# Edits to a three-helix minibinder against a cupin domain

The target is a cupin type-2 domain-containing protein from Magnetospirillum; cupins are a large family built around a small β-barrel.

Target sequence: MWRGFDRGGTVTRVFNSAAHVWPDHQAPERSLIFQSTDSAVAAWILLPGQSIASHRHPGGQDTWVVLEGEAEYLMGNGESCILRRGDIAVATAGQIHGAHNHGQVPFLFISLVAPAQAGFELADD

Starting binder, 90 residues: MTKEELIRKIQKVYNKLDIKANLIDKELAEKADEAMSYVLDFVNNGGDIEDLEKALKVLESIDASGYEEIQSKADEFSELVKELLELAKQ

The predicted pose of the binder on its target:
Amino acid sequence: MWRGFDRGGTVTRVFNSAAHVWPDHQAPERSLIFQSTDSAVAAWILLPGQSIASHRHPGGQDTWVVLEGEAEYLMGNGESCILRRGDIAVATAGQIHGAHNHGQVPFLFISLVAPAQAGFELADD
Amino acid sequence: MTKEELIRKIQKVYNKLDIKANLIDKELAEKADEAMSYVLDFVNNGGDIEDLEKALKVLESIDASGYEEIQSKADEFSELVKELLELAKQ
């Protein structure tokens, strides 16, 4: 946060997701863009063949906004659907979610977790 | 190593620390998040070295001696922030 003495600072409020996308050939990559107690906002990229393990946030909601590509969205209990650009996927507190990129192009989405400290538990598909 | 490369490494280490800490101890996860929030303040808001010093103070308060993997990631996070701080002073 930029801060000037006794004059207040400039606080960045507008971010570009493309500046926060750093693909990793070994694993899905998460880049935290912004965090407050109210929420954590991150960019995610999954290269072809990469997966996010099924998990849940016992104390919060994870909303995904898909920007590019396609992936299988895992919902637990053997249930899934395909997410595509423009789709919004919502896992409320305790709901299982994960992803598999079975395609040939990168899968890119924004994740908003609210509150930021929502907990984390691995789950079965 | 460039500022951007250090920030990428910090992101990777923070992500691993945050996941592991959330599985074991909420207080450890909260400290990791607080430290990362200071790093994000530095990254997003004009590079104030005071933010990095605050992040280091939080990281120094992490005591995960019973959890070697968590302590190792917290130490790595701290070393990377120190490197970023030194680069920012130049």
């Amino acid at each position: 946060m930029w801060r000037g003495f006794d004059r207040g600072g400039t606080v960045t409020r507008v971010f570009n997701s493309a500046a926060h996308v750093w693909p990793d050939h070994q694993a899905p990559e998460r880049s935290l863009i912004f965090q407050s107690t109210d929420s954590a906002v991150a960019a995610w990229i999954l290269l072809p063949g990469q997966s996010i393990a099924s998990h849940r946030h016992p104390g919060g909601q994870d909303t995904w906004v898909v920007l590019e590509g396609e992936a299988e969205y895992l919902m637990g209990n053997g249930e899934s659907c395909i997410l595509r650009r423009g789709d919004i996927a919502v896992a409320t507190a305790g709901q299982i979610h994960g992803a598999h990129n079975h395609g040939q192009v990168p899968f890119l989405f924004i994740s908003l977790v609210a509150p930021a400290q929502a907990g984390f538990e691995l789950a079965d598909d | 190593m460039t500022k951007e490369e250090l920030i990428r490494k910090i992101q990777k280490v923070y992500n691993k620390l945050d996941i592991k800490a959330n599985l074991i101890d909420k207080e450890l996860a909260e400290k990791a998040d607080e430290a990362m929030s200071y790093v994000l303040d530095f990254v997003n808001n004009g590079g104030d070295i005071e933010d990095l010093e605050k992040a280091l103070k939080v990281l120094e308060s992490i005591d995960a001696s019973g959890y070697e993997e968590i302590q190792s990631k917290a130490d790595e996070f701290s070393e990377l922030v120190k490197e970023l701080l030194e680069l920012a002073k130049q």

The binder meets the target with its first two helices and the loop after the second. In the starting model, helix 1 runs along the target's strand 29–35: binder Q11 packs on target W22, S31 and L32, K12 pairs with the acids D24 and E29, and N15 hydrogen-bonds to R30. Farther along, I19, N22 and L23 lie against F120 and its neighbor G119. On helix 2, D33 and S37 meet Q35, L40 covers L32 and F34, and D41 pairs with R3. N44 and N45 close the site at T12.

Structures and binding effects alike are computed here; none of them is an experimental finding.

Each variant below is compared with the parent, meaning the best design so far.

1. The first variant carries S to A at position 37 and L to F at position 40, both on helix 2. In the parent, S37 hydrogen-bonds to target Q35, and L40 packs on L32 and F34. Now, when it comes to this pair of edits, predicted binding to the target gets much worse, and the parent stays. The model cannot place the variant reliably, so its new contacts cannot be read. Alanine has no hydroxyl with which to replace the bond to Q35, and phenylalanine is bulkier than leucine; either could contribute.

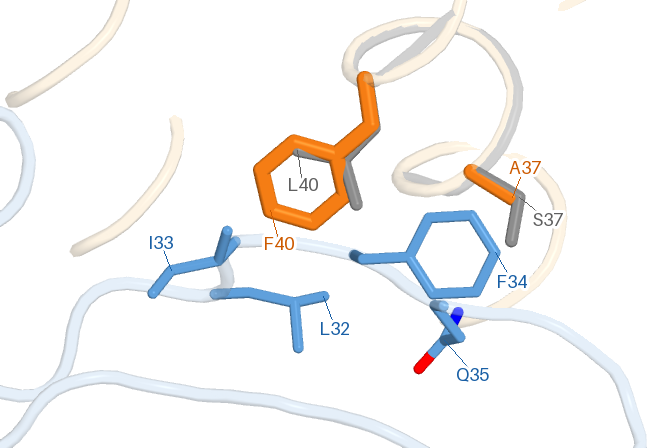
S to A at position 37 and L to F at position 40, laid onto the earlier design's pose, with old side chains in gray, new ones in orange and target residues L32, I33, F34 and Q35 in blue. In every panel, a dashed line is a polar contact in that particular model; some don't hold up in repeat predictions, and the text doesn't count them.

2. The next variant carries K to E at position 3 and I to F at position 7, near the start of helix 1. Neither K3 nor I7 has a steady contact with the target. The paired change is predicted to help binding, and this variant becomes the parent. The pose shifts: E3 forms a salt bridge with target R3 and packs on W2, F7 packs on W2 and W22, and the neighboring E4 also reaches W2. A likely reason is that an acid suits an arginine and an aromatic ring suits two tryptophans, though the edits are not separated.

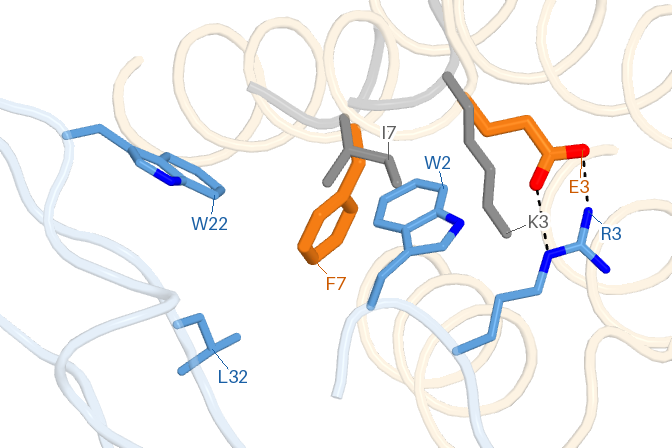
K to E at position 3 and I to F at position 7, with target residues W2, R3, W22 and L32.

3. This variant carries F to L at position 7 and K to D at position 20, both on helix 1. F7 packs on target W2 and W22; K20 has no steady contact. Should the two edits be adopted, the target is expected to be held more weakly, so the parent stays. L7 finds no steady partner, D20 finds none either, and the nearby contacts of E3 with R3 and E4 with W2 disappear. The loss may come from leucine's lack of an aromatic ring to set against the tryptophans, although K20D is not ruled out.

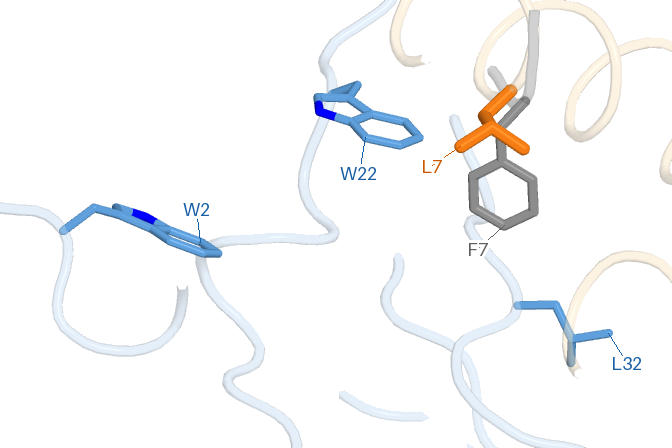
F to L at position 7, with target residues W2, W22 and L32.

4. Here F to L at position 7 is joined by R to Q at position 8. In the parent, F7 packs on target W2 and W22, and R8 packs on W22. The two edits / the target: strongly unfavorable, by prediction. The parent stays. No reliable pose emerges, so the new contacts are unknown. Both edits alter side chains that cover W22, which may be why the pair costs so much, but their shares cannot be divided.

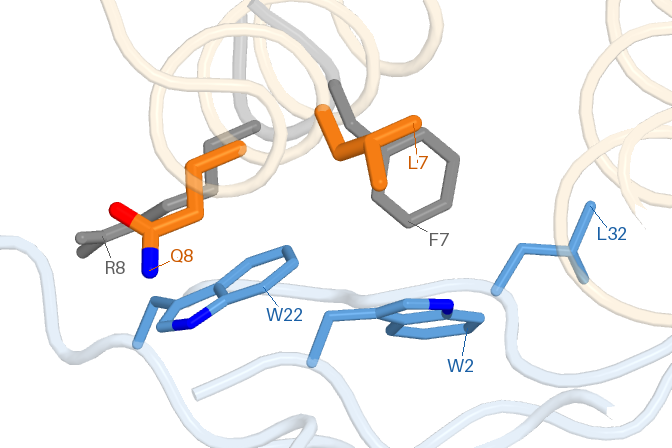
F to L at position 7 and R to Q at position 8, with target residues W2, W22 and L32.

5. This variant carries L to T at position 40 on helix 2 and N to V at position 45 in the loop that follows. L40 packs on target L32 and F34; N45 packs on V11, and its side chain hydrogen-bonds to the backbone of T12. Now, when it comes to these edits together, binding to the target is predicted to get worse, and the parent stays. T40 keeps L32 but loses F34. V45 packs on F34 and bonds to T12 backbone to backbone. N44 gains a bond to the backbone of L32 but leaves F15, and Y14 leaves L32. Threonine, smaller and more polar than leucine, probably covers the greasy strand less well.

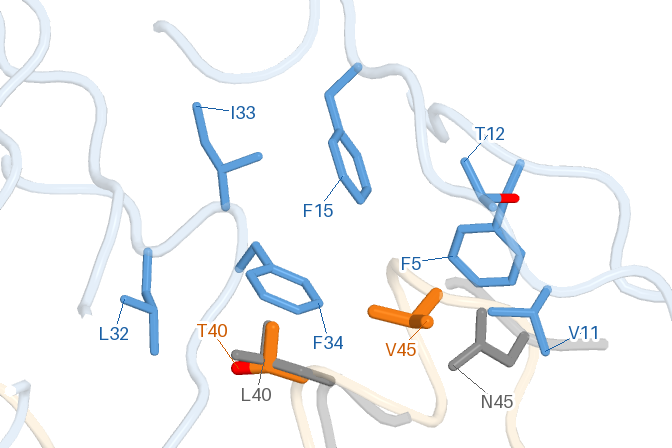
L to T at position 40 and N to V at position 45, with target residues F5, V11, T12, F15, L32, I33 and F34.

6. The edits are D to S at position 33 and S to T at position 37, both on helix 2. D33 hydrogen-bonds to target Q35 through its backbone and to Q117 through its side chain; S37 hydrogen-bonds to Q35. The double change is predicted to help binding, and this variant becomes the parent. S33 keeps its backbone bond, adds a side-chain bond to Q35 and packs on Q117, while T37 keeps the bond to Q35. Binder D18 and N22 now hydrogen-bond to Q117, E30 loses its packing there, and L40 moves from F34 to Q35. Small hydroxyls may suit these uncharged glutamines better than an acid does; the edits are not separated.

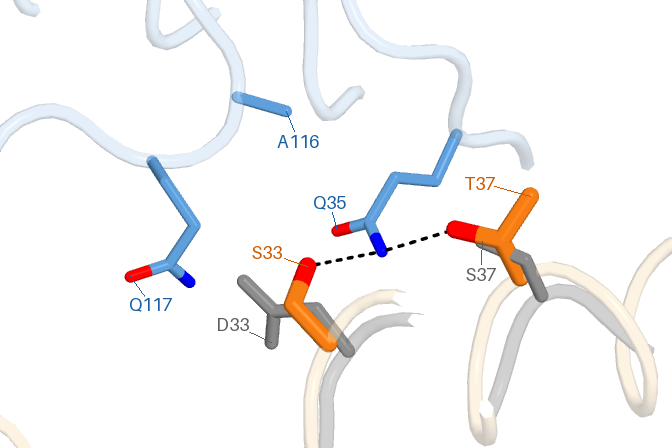
D to S at position 33 and S to T at position 37, with target residues Q35, A116 and Q117.

7. This variant carries N to Y at position 22 on helix 1 and N to E at position 45 in the loop. N22 hydrogen-bonds to target Q117 and packs on G119 and F120; N45 packs on V11 and bonds to the backbone of T12. Should both edits be adopted, the target is expected to be held more weakly, and the parent stays. Y22 packs on P58 and G119, giving up Q117 and F120. E45 keeps V11 but loses T12. S33 gains a bond to Q117, while D18 loses its own and L23 leaves F120. The contacts do not show which edit carries the cost.

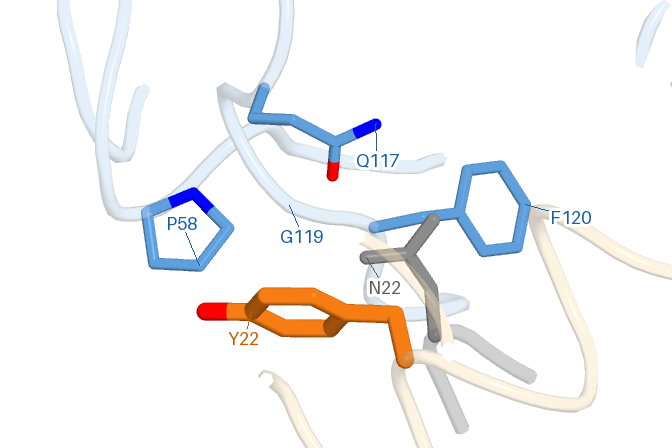
N to Y at position 22, with target residues P58, Q117, G119 and F120.

8. N to Y at position 22 returns, now with E to Q at position 4. E4 packs on target W2; N22 makes the Q117, G119 and F120 contacts just described. The two edits / the target: no real effect predicted. The parent stays. Q4 packs on W2 and W22, and Y22 on P58, A118 and G119. N15 gains a bond to E29 and D18 a salt bridge with R30, while L40 regains F34; K12 loses E29, D18 loses Q117 and L23 loses F120. The tyrosine's added packing may roughly offset the polar contact it gives up.

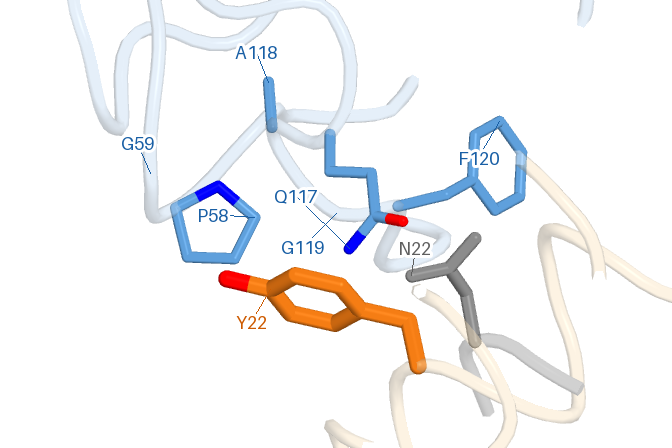
N to Y at position 22, with target residues P58, G59, Q117, A118, G119 and F120.

9. The edits are E to Y at position 30 and L to E at position 40, both on helix 2. E30 only grazes target Q117, whereas L40 packs on L32 and Q35. Now, when it comes to this pair, predicted binding to the target gets much worse, and the parent stays. The pose is unreliable, so no new contacts can be described. A charged glutamate facing greasy L32 is a plausible cause, but the tyrosine's part is unknown.

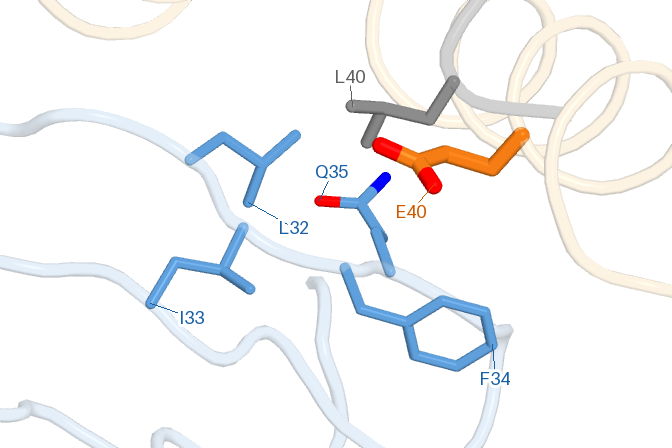
L to E at position 40, with target residues L32, I33, F34 and Q35.

10. This variant carries N to D at position 15 on helix 1 and V to Q at position 43 on helix 2. N15 packs on target R30 and hydrogen-bonds to both its side chain and its backbone; V43 packs on W2 and R3. The double change is predicted to hurt binding, so the parent stays. D15 forms a salt bridge with R30 but loses the other contacts, and Q43 finds no steady partner. E4 gains W22, while F7 and Q11 leave it and N22 leaves F120. Polar glutamine is probably a poorer match than valine for the tryptophan, though D15 may share the cost.

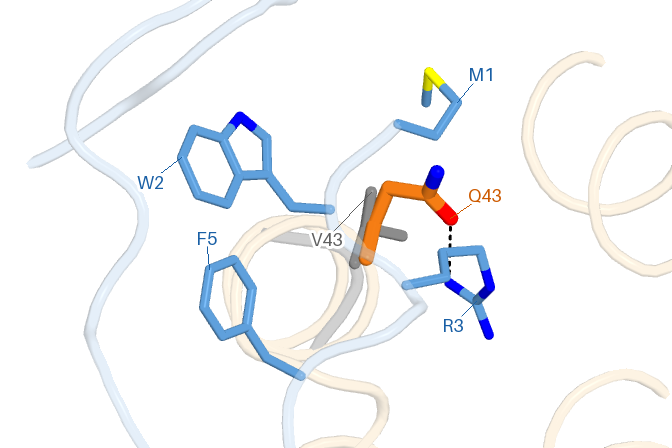
V to Q at position 43, with target residues M1, W2, R3 and F5.

11. The edits are R to I at position 8 on helix 1 and T to L at position 37 on helix 2. R8 packs on target W22; T37 hydrogen-bonds to Q35. Should both be adopted, the target is expected to be held much more weakly, and the parent stays. I8 still packs on W22, but L37 can only pack on Q35. S33 gains a bond to Q117, while K12 loses E29, Y14 loses L32 and D18 loses Q117. Leucine's inability to hydrogen-bond to Q35 is a likely part of the loss.

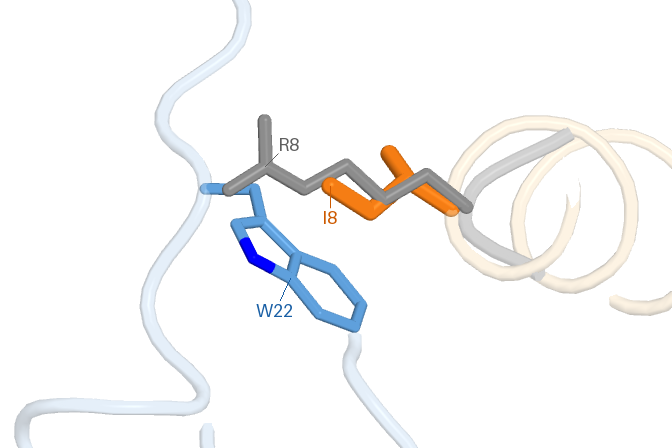
R to I at position 8, with target residue W22.

12. This variant carries E to Q at position 4 and N to D at position 15, both on helix 1. E4 packs on target W2; N15 holds R30 by packing and by bonds to its side chain and backbone. The two edits / the target: unfavorable, by prediction. The parent stays. Q4 keeps W2, and E3 now packs there too. D15 again has only its salt bridge with R30, while Q11 leaves W22, and N22 and L23 leave F120. The new charge pair apparently does not repay the contacts lost around it.

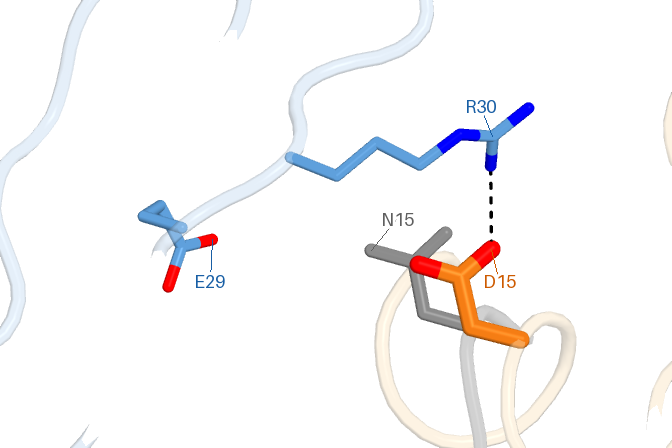
N to D at position 15, with target residues E29 and R30.

13. The edits are N to D at position 45 in the loop and L to I at position 56 on helix 3. N45 packs on target V11 and hydrogen-bonds to the backbone of T12; L56 has no steady contact. Now, when it comes to this pair, predicted binding to the target stays about where it was, and so does the parent. D45 keeps V11 but loses the bond to T12, and I56 still touches nothing steadily. That bond may therefore add little in the model.

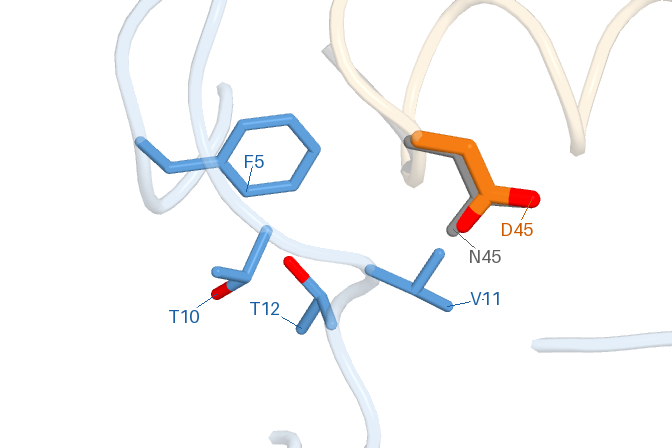
N to D at position 45, with target residues F5, T10, V11 and T12.

14. Here N to D at position 15 is paired with N to L at position 45. N15 packs on and bonds to target R30; N45 packs on V11 and bonds to the backbone of T12. The double change is predicted to hurt binding badly, and the parent stays. D15 keeps only a salt bridge with R30, and L45 only its packing on V11. D18 also pairs with R30, L23 reaches L122 and S33 bonds to Q117, but F7 and Q11 leave W22, and Q11 leaves S31. Weaker cover over the tryptophan may explain part of the drop.

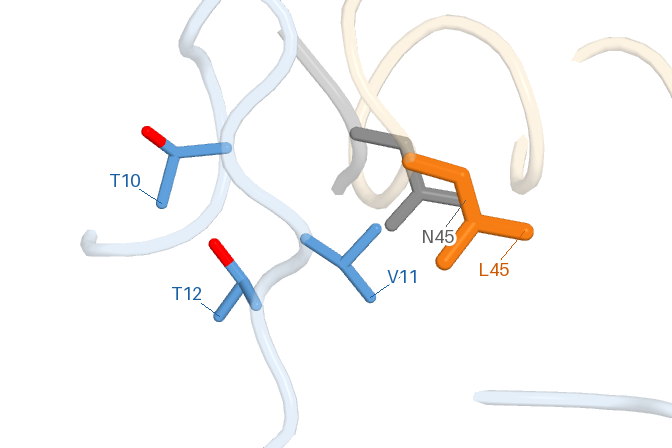
N to L at position 45, with target residues T10, V11 and T12.

15. This variant carries N to Q at position 22 on helix 1 and T to D at position 37 on helix 2. N22 hydrogen-bonds to target Q117 and packs on G119 and F120; T37 bonds to Q35. Should both edits be adopted, the target is expected to be held much more weakly, so the parent stays. Q22 packs on G119 and bonds to its backbone, losing Q117 and F120. D37 keeps its bond to Q35, but S33 loses its backbone bond there, Y14 leaves L32 and D18 leaves Q117. The added negative charge at position 37 may be unwelcome, though the contacts do not settle it.

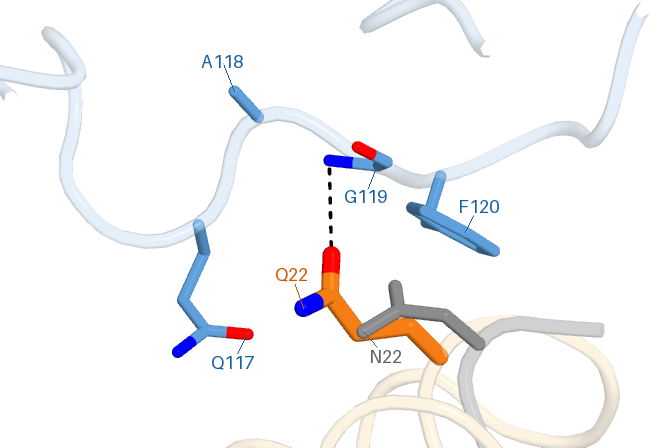
N to Q at position 22, with target residues Q117, A118, G119 and F120.

16. The edits are E to Q at position 4 and L to Q at position 23, both on helix 1. E4 packs on target W2, and L23 on F120. The two edits / the target: no real effect predicted. The parent stays. Q4 still packs on W2, while Q23 only brushes F120 and L122. L23 may therefore contribute little at this edge of the site.

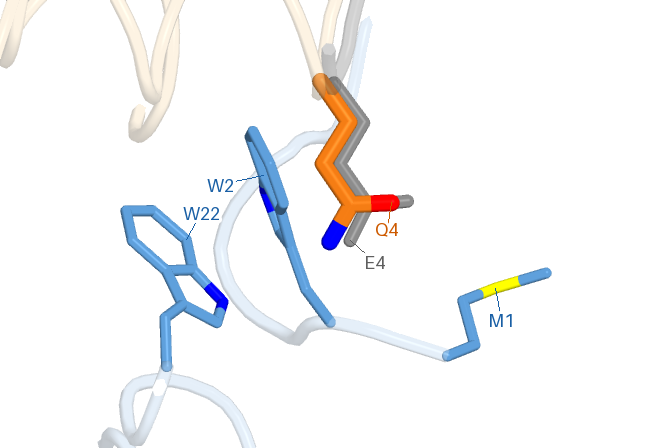
E to Q at position 4, with target residues M1, W2 and W22.

The best design overall is the variant from paragraph 6, which differs from the start by K3E, I7F, D33S and S37T and is predicted to bind better than it.

Final binder: MTEEELFRKIQKVYNKLDIKANLIDKELAEKASEAMTYVLDFVNNGGDIEDLEKALKVLESIDASGYEEIQSKADEFSELVKELLELAKQ

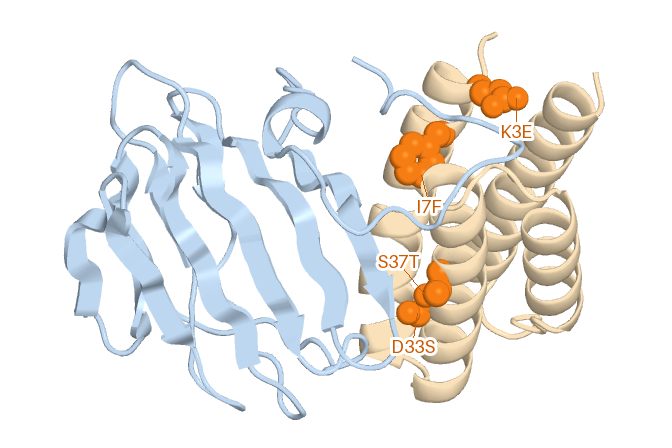
The whole final complex, with the target in pale blue, the binder in pale orange and the side chains that differ from the start as orange spheres.

What this target wants, as far as the predictions go, is an aromatic and greasy surface flanked by well-matched polar groups. Around target W2 and W22, they favor phenylalanine at position 7, with R8 beside it and valine at position 43; E3 suits the nearby arginines, though its benefit was never separated from that of F7. Position 4 tolerates either glutamate or glutamine.

Along the strand, the predictions favor asparagine at position 15, since aspartate appears only in losing pairs despite its salt bridge with R30. Leucine suits position 40 over L32: phenylalanine, threonine and glutamate all come with losses, each alongside another edit. Facing Q35 and Q117, small hydroxyl side chains are favored, serine at 33 and threonine at 37; alanine, leucine and aspartate at 37 all belong to variants that fall sharply.

The edges are more forgiving. Tyrosine at position 22, glutamine at 23 and aspartate at 45 each appear in a variant that holds level, whereas valine, glutamate and leucine at 45 appear only in losing pairs. The predictions advise against thinning the cover over the tryptophans, placing a charge against L32, or giving up the hydroxyl that meets Q35. Because every variant carries two edits, these remain leanings, best tested one change at a time.